Side-chain swaps in a minibinder against a colicin D immunity protein domain

The starting design is an 85-residue minibinder, modelled against a colicin D immunity protein domain-containing protein from Acetobacteraceae.

Target, possibly one domain of the full protein: MSEDPLALSPFVTLIRDFLAGRIDADAFERGYLRASREDGQHRPRAVFLVLDTLFADVDAYCPDPALRGPDDLDAAALREAAARAAARLEALGLYQ

Starting binder: LKAIKEILKLIRGIRELSPEARREAYIKIYELARKHGIVSEEFYKETVSLLYQGLPVLIKPLKNKLRIMKLKAEAEAKKKKGHNQ

Backbone model:
Amino acid sequence: MSEDPLALSPFVTLIRDFLAGRIDADAFERGYLRASREDGQHRPRAVFLVLDTLFADVDAYCPDPALRGPDDLDAAALREAAARAAARLEALGLYQ
Amino acid sequence: LKAIKEILKLIRGIRELSPEARREAYIKIYELARKHGIVSEEFYKETVSLLYQGLPVLIKPLKNKLRIMKLKAEAEAKKKKGHNQ
């Protein structure tokens, strides 16, 4: 039986590892962007929007305080964004 | 400097847009960057092609380039104001 019918395992694994502290924000960013570029899966809009929202949050992650603007995320804010994505996927039955 | 600030202002609101509205905003942002010589014509065409294909496009590299350009321009203007040697 498939445990990943929407091919979400790369994203869920990254989110789970980041929230558990197994990877840092820089590693999360690299993995998320790679998973997004390799992704060819078409998904229901509710699921797509979770992943797209987190992609935009990852793209706003700026670890350098000298370059970080008012709309950018530091590592703590990115963790909060990942937690929100996890909660939305859980509500859809697709996380944990 | 004015163009840099204009483009950065456009970038500020894009995270909260729908994916479709964000695509349109990215096209405008990259068109302005091309117009002002910040990105090449070839890069602009490739980026717009990816956007119409629905493929992921990053704004952060352009945003960071613009911020560095802004900081350098502001530092240079400050040196001209503050130096009398």

The binder's helix 2 sets Pro19 against target Phe48, Leu49 and Asp52, while its Glu20 and Arg22 form salt bridges with target Arg45 and Asp52. Just before that helix, binder Arg15 pairs with target Asp57. Another binder loop lays Pro56 and Leu58 against target Phe55, and helix 4 then runs past target Asp59, Leu67 and Asp72.

All structures and binding outcomes here come from computation, and none has been measured. Each mutant is built on and compared with the parent, meaning the best design up to that point.

1. The binder with L58V and I59Q is predicted to underperform the parent. Val58 keeps the leucine's contacts with target Leu33, Phe55 and Asp59, and Gln59 keeps the backbone hydrogen bond to Asp59. Binder Gly13 gains a backbone bond to target Asp71, while binder Lys60 loses its bond to the backbone of target Val58. The shorter valine may fill its hydrophobic patch less well, but either swap could be responsible.

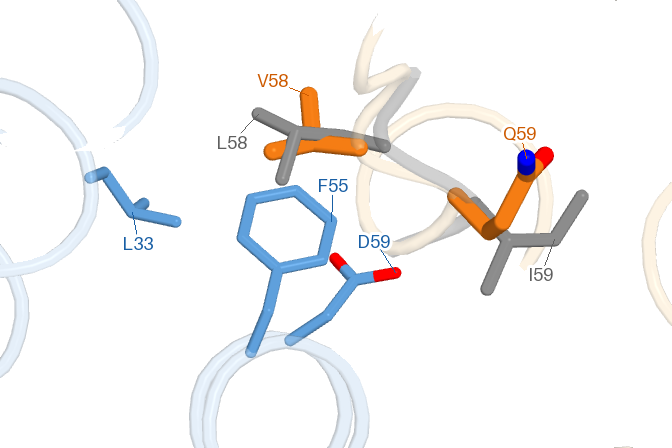
L58V and I59Q beside target Leu33, Phe55 and Asp59, with old side chains in gray, new ones in orange and target residues in blue. Dashes in these pictures mark polar contacts in a single prediction; the description keeps to bonds found in a majority of the models.

2. The interaction made by the I59R variant loses a great deal of predicted strength against the parent. Arg59, in helix 4, retains the backbone bond to target Asp59, adds packing on target Asp59 and Ala60, and forms a salt bridge with target Asp72. That looks like a gain, so the contacts don't explain the result. Perhaps isoleucine helps support the binder's own fold.

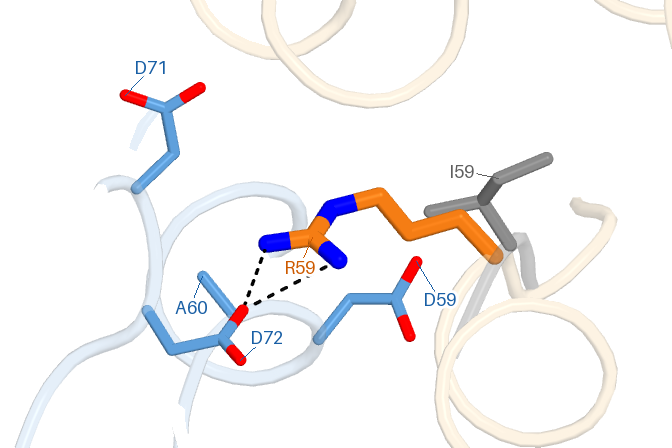
I59R with target Asp59, Ala60, Asp71 and Asp72.

3. According to the prediction, the K60Q variant binds the target better than the parent. Lys60, in helix 4, had a salt bridge with target Glu29 and hydrogen bonds to the backbone of target Val58 and Tyr61. Gln60 gives these up, keeps the backbone bond and packing at target Asp59, and hydrogen-bonds to target Asp72. A shorter, neutral amide may fit this spot more comfortably than a charge that is costly to bury. K60Q joins the parent.

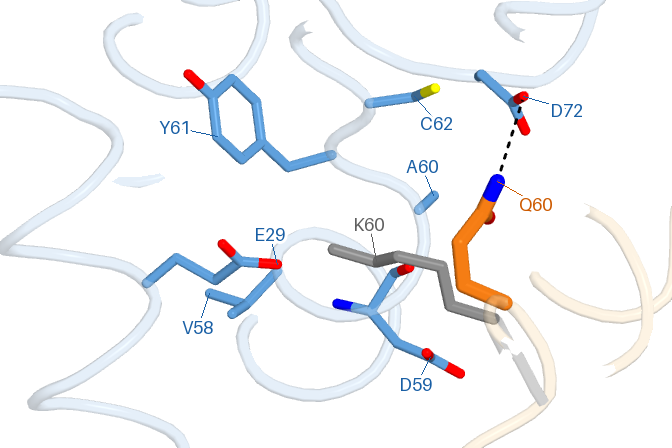
K60Q among target Glu29, Val58, Asp59, Tyr61 and Asp72.

4. With E20K, the modelled association with the target seems to deteriorate. Glu20, in helix 2, paired with target Arg45, whereas Lys20 finds no lasting partner. The likely cost is the lost salt bridge, possibly with some repulsion between the two positive side chains.

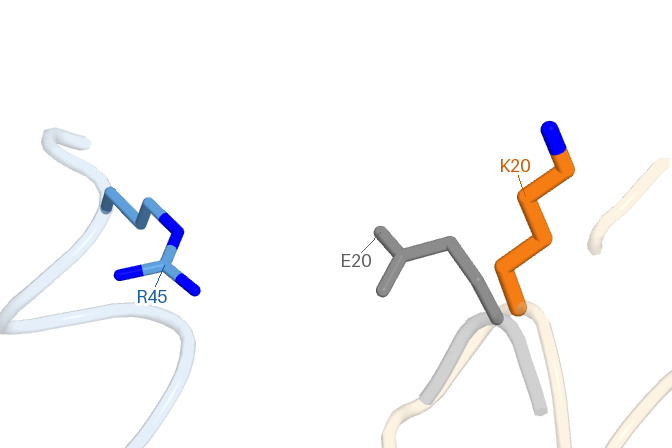
E20K opposite target Arg45.

5. The binder with E20I and Q60G is expected to fall short of the parent. Ile20 cannot pair with target Arg45. Gly60 keeps the backbone bond to target Asp59 but has no side chain to pack there or reach target Asp72, and binder Pro19 also slips off target Asp52. Both swaps remove polar contacts, and their shares of the loss can't be separated.

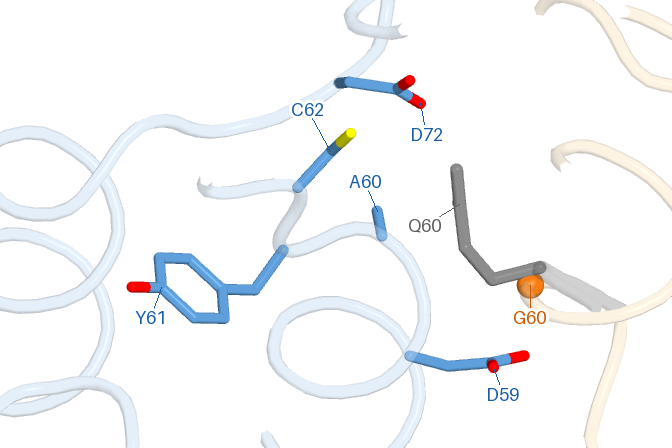
Q60G with target Asp59, Ala60 and Asp72.

6. The R22M variant's interaction is computed to be much weaker than the parent's. Arg22, in helix 2, formed a salt bridge with target Asp52, and Met22 makes no consistent contact. Methionine is long and flexible but offers a carboxylate neither a charge nor a hydrogen-bond donor, which probably accounts for the drop.

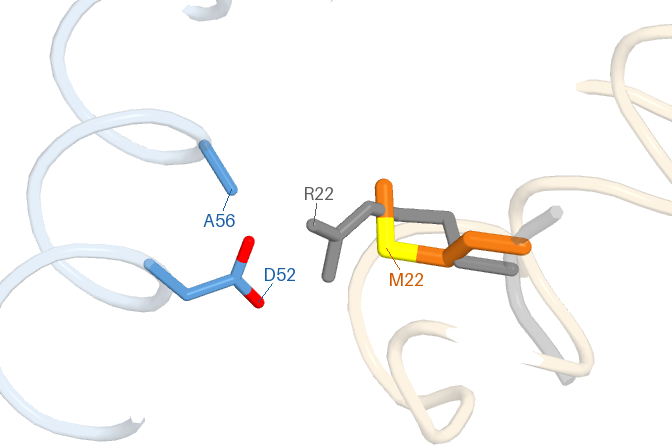
R22M near target Asp52 and Ala56.

7. According to the prediction, the P19L variant binds far worse than the parent. Pro19 nestled against target Phe48, Leu49 and Asp52, but Leu19 reaches only Phe48, and the neighbouring salt bridge from binder Glu20 to target Arg45 disappears. Proline's compact ring probably lets this end of helix 2 sit close to the target in a way that leucine, though hydrophobic, cannot.

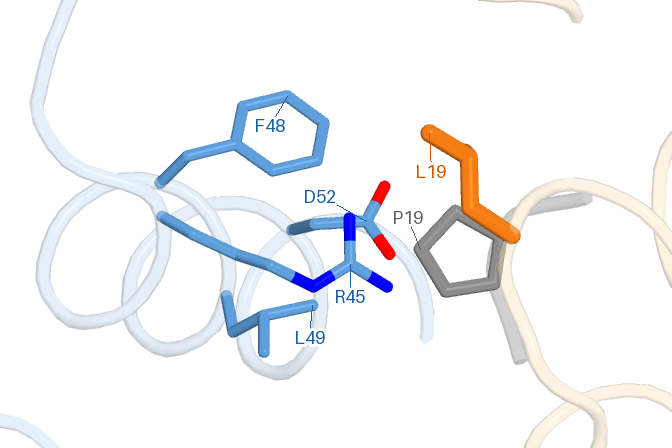
P19L with target Arg45, Phe48, Leu49 and Asp52.

8. With E20Y, the predicted association appears to weaken. An aromatic ring can stack against arginine, but Tyr20 settles on neither target Arg45 nor anything else. Lysine, isoleucine and tyrosine have now all lost this pairing, which suggests that the negative charge is what counts at binder position 20.

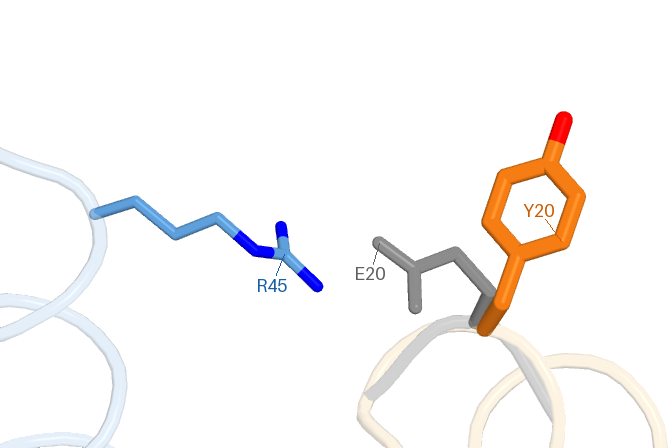
E20Y opposite target Arg45.

9. The binder with I59Y is predicted to underperform the parent by a wide margin. Tyr59 keeps the backbone bond to target Asp59 and adds packing there. In the adjoining binder loop, Leu58 loses target Phe55 while Pro56 picks up target Arg37. As with arginine, a larger residue at position 59 adds contacts yet fares badly, here perhaps because it disturbs the loop.

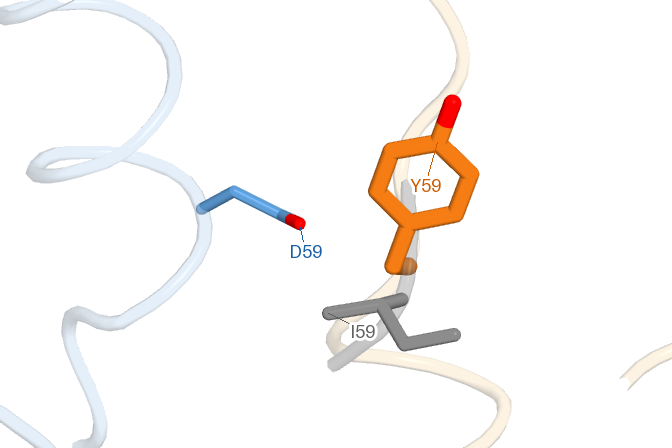
I59Y beside target Asp59.

10. The interaction made by the L58P, L71R variant loses modelled strength against the parent. Binder Leu58 lay against target Leu33, Phe55 and Asp59, whereas Pro58 leaves Leu33 and only grazes the others. In helix 4, Arg71 brushes target Ala66 and Leu67, where the leucine had no regular contact. Poorer hydrophobic packing at position 58 is a plausible cause, although neither swap is tested alone.

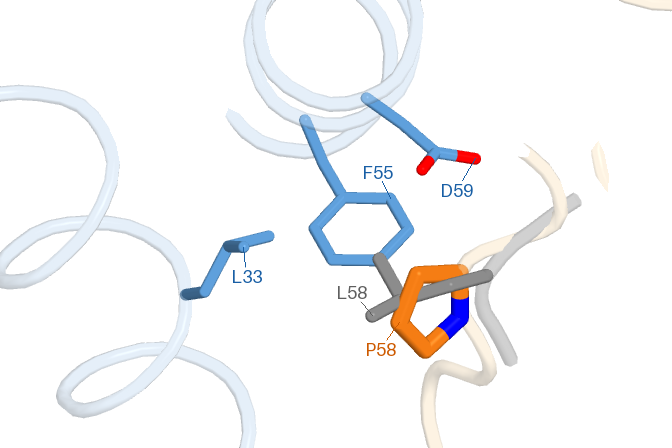
L58P with target Leu33, Phe55 and Asp59.

11. The prediction has the N64H, R67Y variant binding much worse than the parent. Both positions are in helix 4. His64 packs on target Leu67, which Asn64 touched only lightly in the parent. Tyr67 rests on target Leu67 and Gly69, but loses the arginine's salt bridge to target Asp72 and its hydrogen bond to the Leu67 backbone. Two rings may be too bulky against this target loop, and the lost polar contacts may contribute.

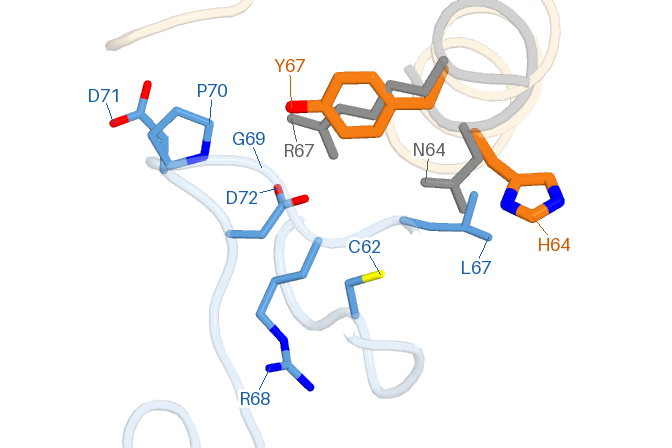
R67Y and N64H along target Cys62, Leu67, Gly69 and Asp72.

12. With Q60N and R67L, the computed association seems to deteriorate. Asn60 preserves the glutamine's contacts with target Asp59 and Asp72, adding a bond to the Asp59 backbone and packing on target Ala60. The binder's new Leu67 still packs on target Leu67 but drops the arginine's polar contacts, while binder Lys63 takes over the bond to that residue's backbone. With gains and losses mixed, the contacts give no clear explanation.

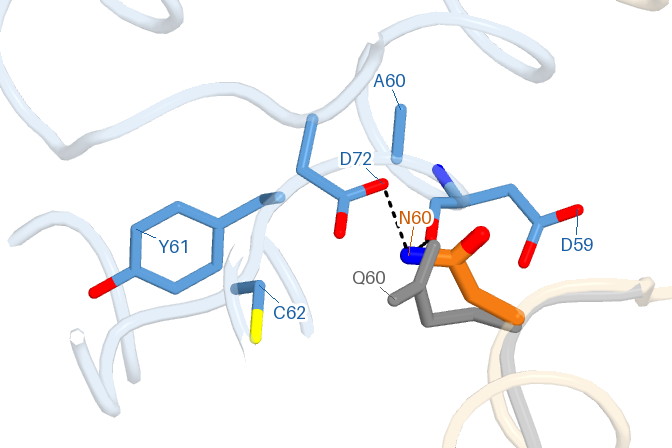
Q60N with target Asp59, Ala60 and Asp72.

13. The binder with R22K and K63R is expected to fall far behind the parent. Both swaps conserve charge and their salt bridges, Lys22 with target Asp52 and Arg63 with target Asp72, and Arg63 adds a bond to the backbone of target Asp59. However, binder Pro19 loses target Asp52 and binder Gln60 loses Asp72. Side-chain shape evidently matters as well as charge, perhaps because a different reach displaces neighbours, though either swap could be at fault.

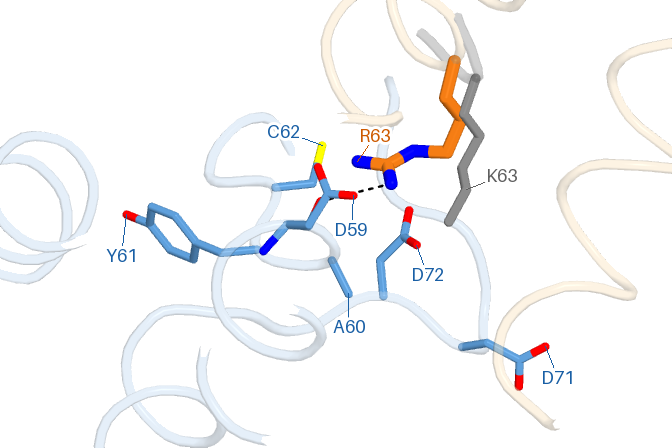
K63R with target Asp59, Asp71 and Asp72.

14. The P19E, L58M variant's interaction loses much of its predicted strength relative to the parent. Glu19, like leucine before it, keeps only target Phe48, and binder Glu20 again loses target Arg45. Met58 holds target Leu33 but lets go of Phe55 and Asp59. New contacts from binder Tyr26 to target Asp59 and binder Pro56 to target Arg37 apparently don't compensate. The echo of P19L points toward the missing proline, but L58M may contribute too.

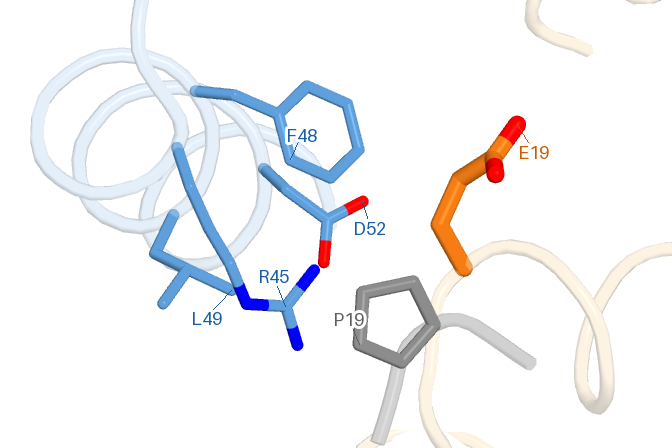
P19E with target Arg45, Phe48, Leu49 and Asp52.

15. According to the prediction, the E16H, R67V variant binds better than the parent. Glu16, in the loop before helix 2, had no stable contact, while His16 hydrogen-bonds to target Asp71 and removes a negative charge near an acidic surface. Val67 keeps the packing on target Leu67 but gives up the arginine's polar contacts. Binder Lys63 picks up the bond to the Leu67 backbone, and binder Arg15 gains packing on target Leu73. Neither swap can be credited alone, but the salt bridge from position 67 to target Asp72 is dispensable in this combination. Both swaps join K60Q in the parent.

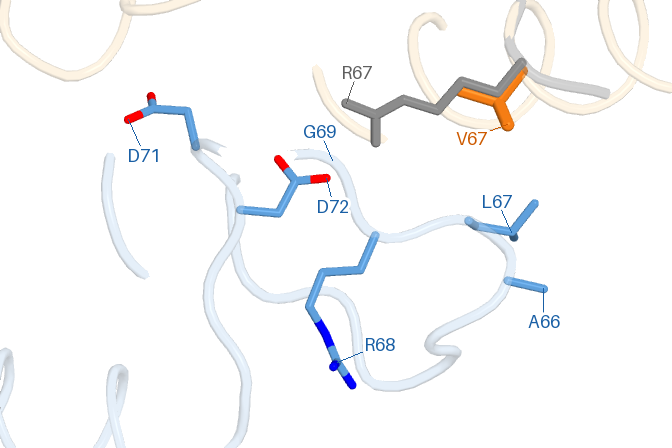
R67V beside target Leu67, Gly69 and Asp72.

16. With P61Q, the modelled association seems to deteriorate sharply. Pro61, in helix 4, only skimmed target Asp59, and Gln61 has no lasting contact. Yet the whole binder shifts on the target, with its Pro56 leaving target Ser36 and its Gln60 losing target Asp72. The proline's role is probably structural, holding the local backbone so that its neighbours line up.

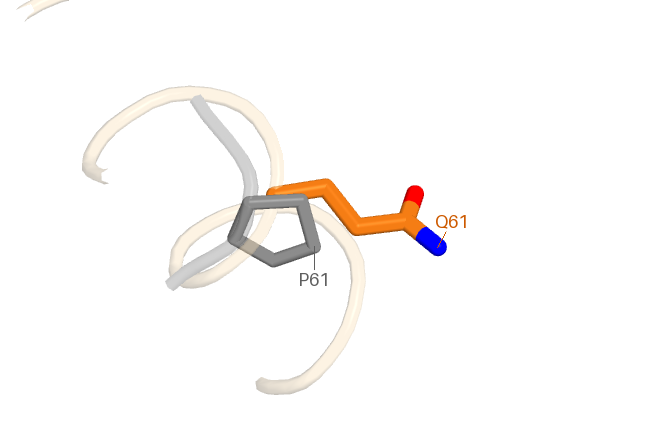
P61Q, with the old binder laid onto the new pose and no target residue close enough to draw.

17. The binder with G13R and R22K is predicted to do far worse than the parent. Gly13, in a loop, lightly touched target Asp71, and Arg13 finds no steady partner. This time Lys22 loses the salt bridge and merely grazes target Asp52 and Ala56. Binder Arg15 comes off target Ala56 and Leu73, although binder Lys63 gains packing on target Asp72. Both mutants carrying R22K fare badly, which casts suspicion on lysine without isolating it, and the loop may also need glycine's flexibility.

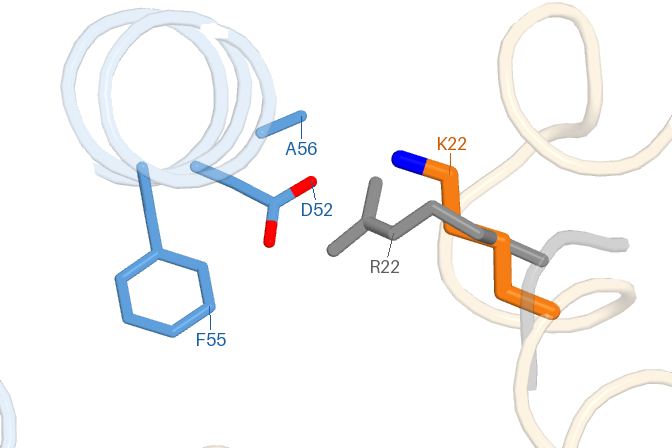
R22K with target Asp52, Phe55 and Ala56.

18. The R22Y variant's interaction is computed to lose a great deal of strength against the parent. Tyr22 trades the salt bridge for glancing contact with target Asp52 and Ala56. Binder Arg15 loses target Ala56 and its bond to the Asp71 backbone, and binder Pro19 leaves target Phe48. Binder Gln60 gains bonds to the backbone of target Asp59, Ala60 and Tyr61, apparently too little to make up for this. Arginine's reach and broad charged tip seem to suit Asp52 better than any replacement tried.

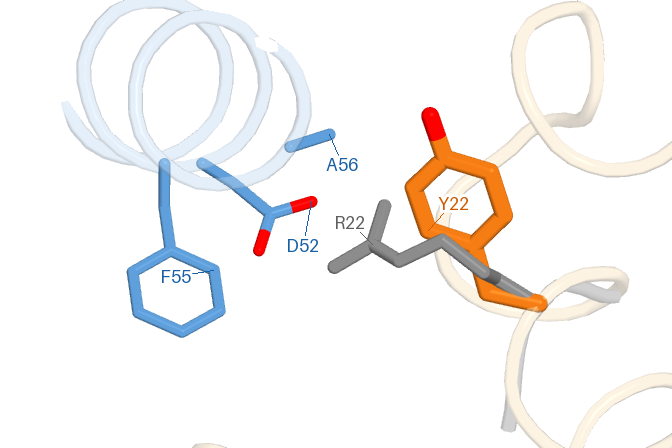
R22Y with target Asp52, Phe55 and Ala56.

The best design overall is mutant 15, which carries E16H, K60Q and R67V. It is predicted to bind far better than the starting design, and its interface is modelled with confidence.

Final binder: LKAIKEILKLIRGIRHLSPEARREAYIKIYELARKHGIVSEEFYKETVSLLYQGLPVLIQPLKNKLVIMKLKAEAEAKKKKGHNQ

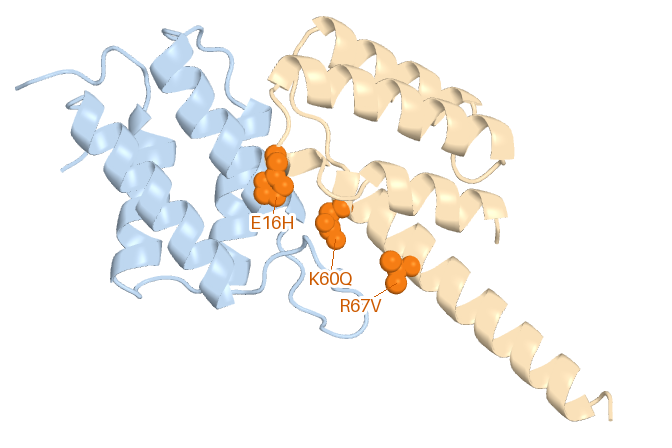
The whole final complex, with the target in pale blue, the binder in pale orange and side chains that differ from the start as orange spheres.

So what does this target want? The predictions favor a binder that meets its largely acidic face with well-placed positive charges and hydrogen-bond donors. In helix 2, that means Arg22 for target Asp52, alongside compact Pro19 against target Phe48 and Leu49, and acidic Glu20 for target Arg45. In the preceding loop, Arg15, never swapped here, pairs with target Asp57 and Asp71, and His16 also bonds to Asp71.

Further along the binder, the predictions favor Pro56 and Leu58 over the hydrophobic patch around target Phe55, with Ile59 and Pro61 kept, probably for shape. Neutral Gln60 and positive Lys63 share target Asp72, while Asn64, Val67 and Ile68 rest on target Leu67. The support for His16 and Val67 applies only to the pair.

They disfavor removing the charges at binder positions 20 and 22, replacing Pro19 or Pro61, and putting a large side chain at 59. On weaker evidence from paired swaps, they also disfavor changing Leu58 or placing rings at 64 and 67 together. Avoid choosing a swap just because it conserves charge or adds a salt bridge, since mutants that did either still lost much predicted binding.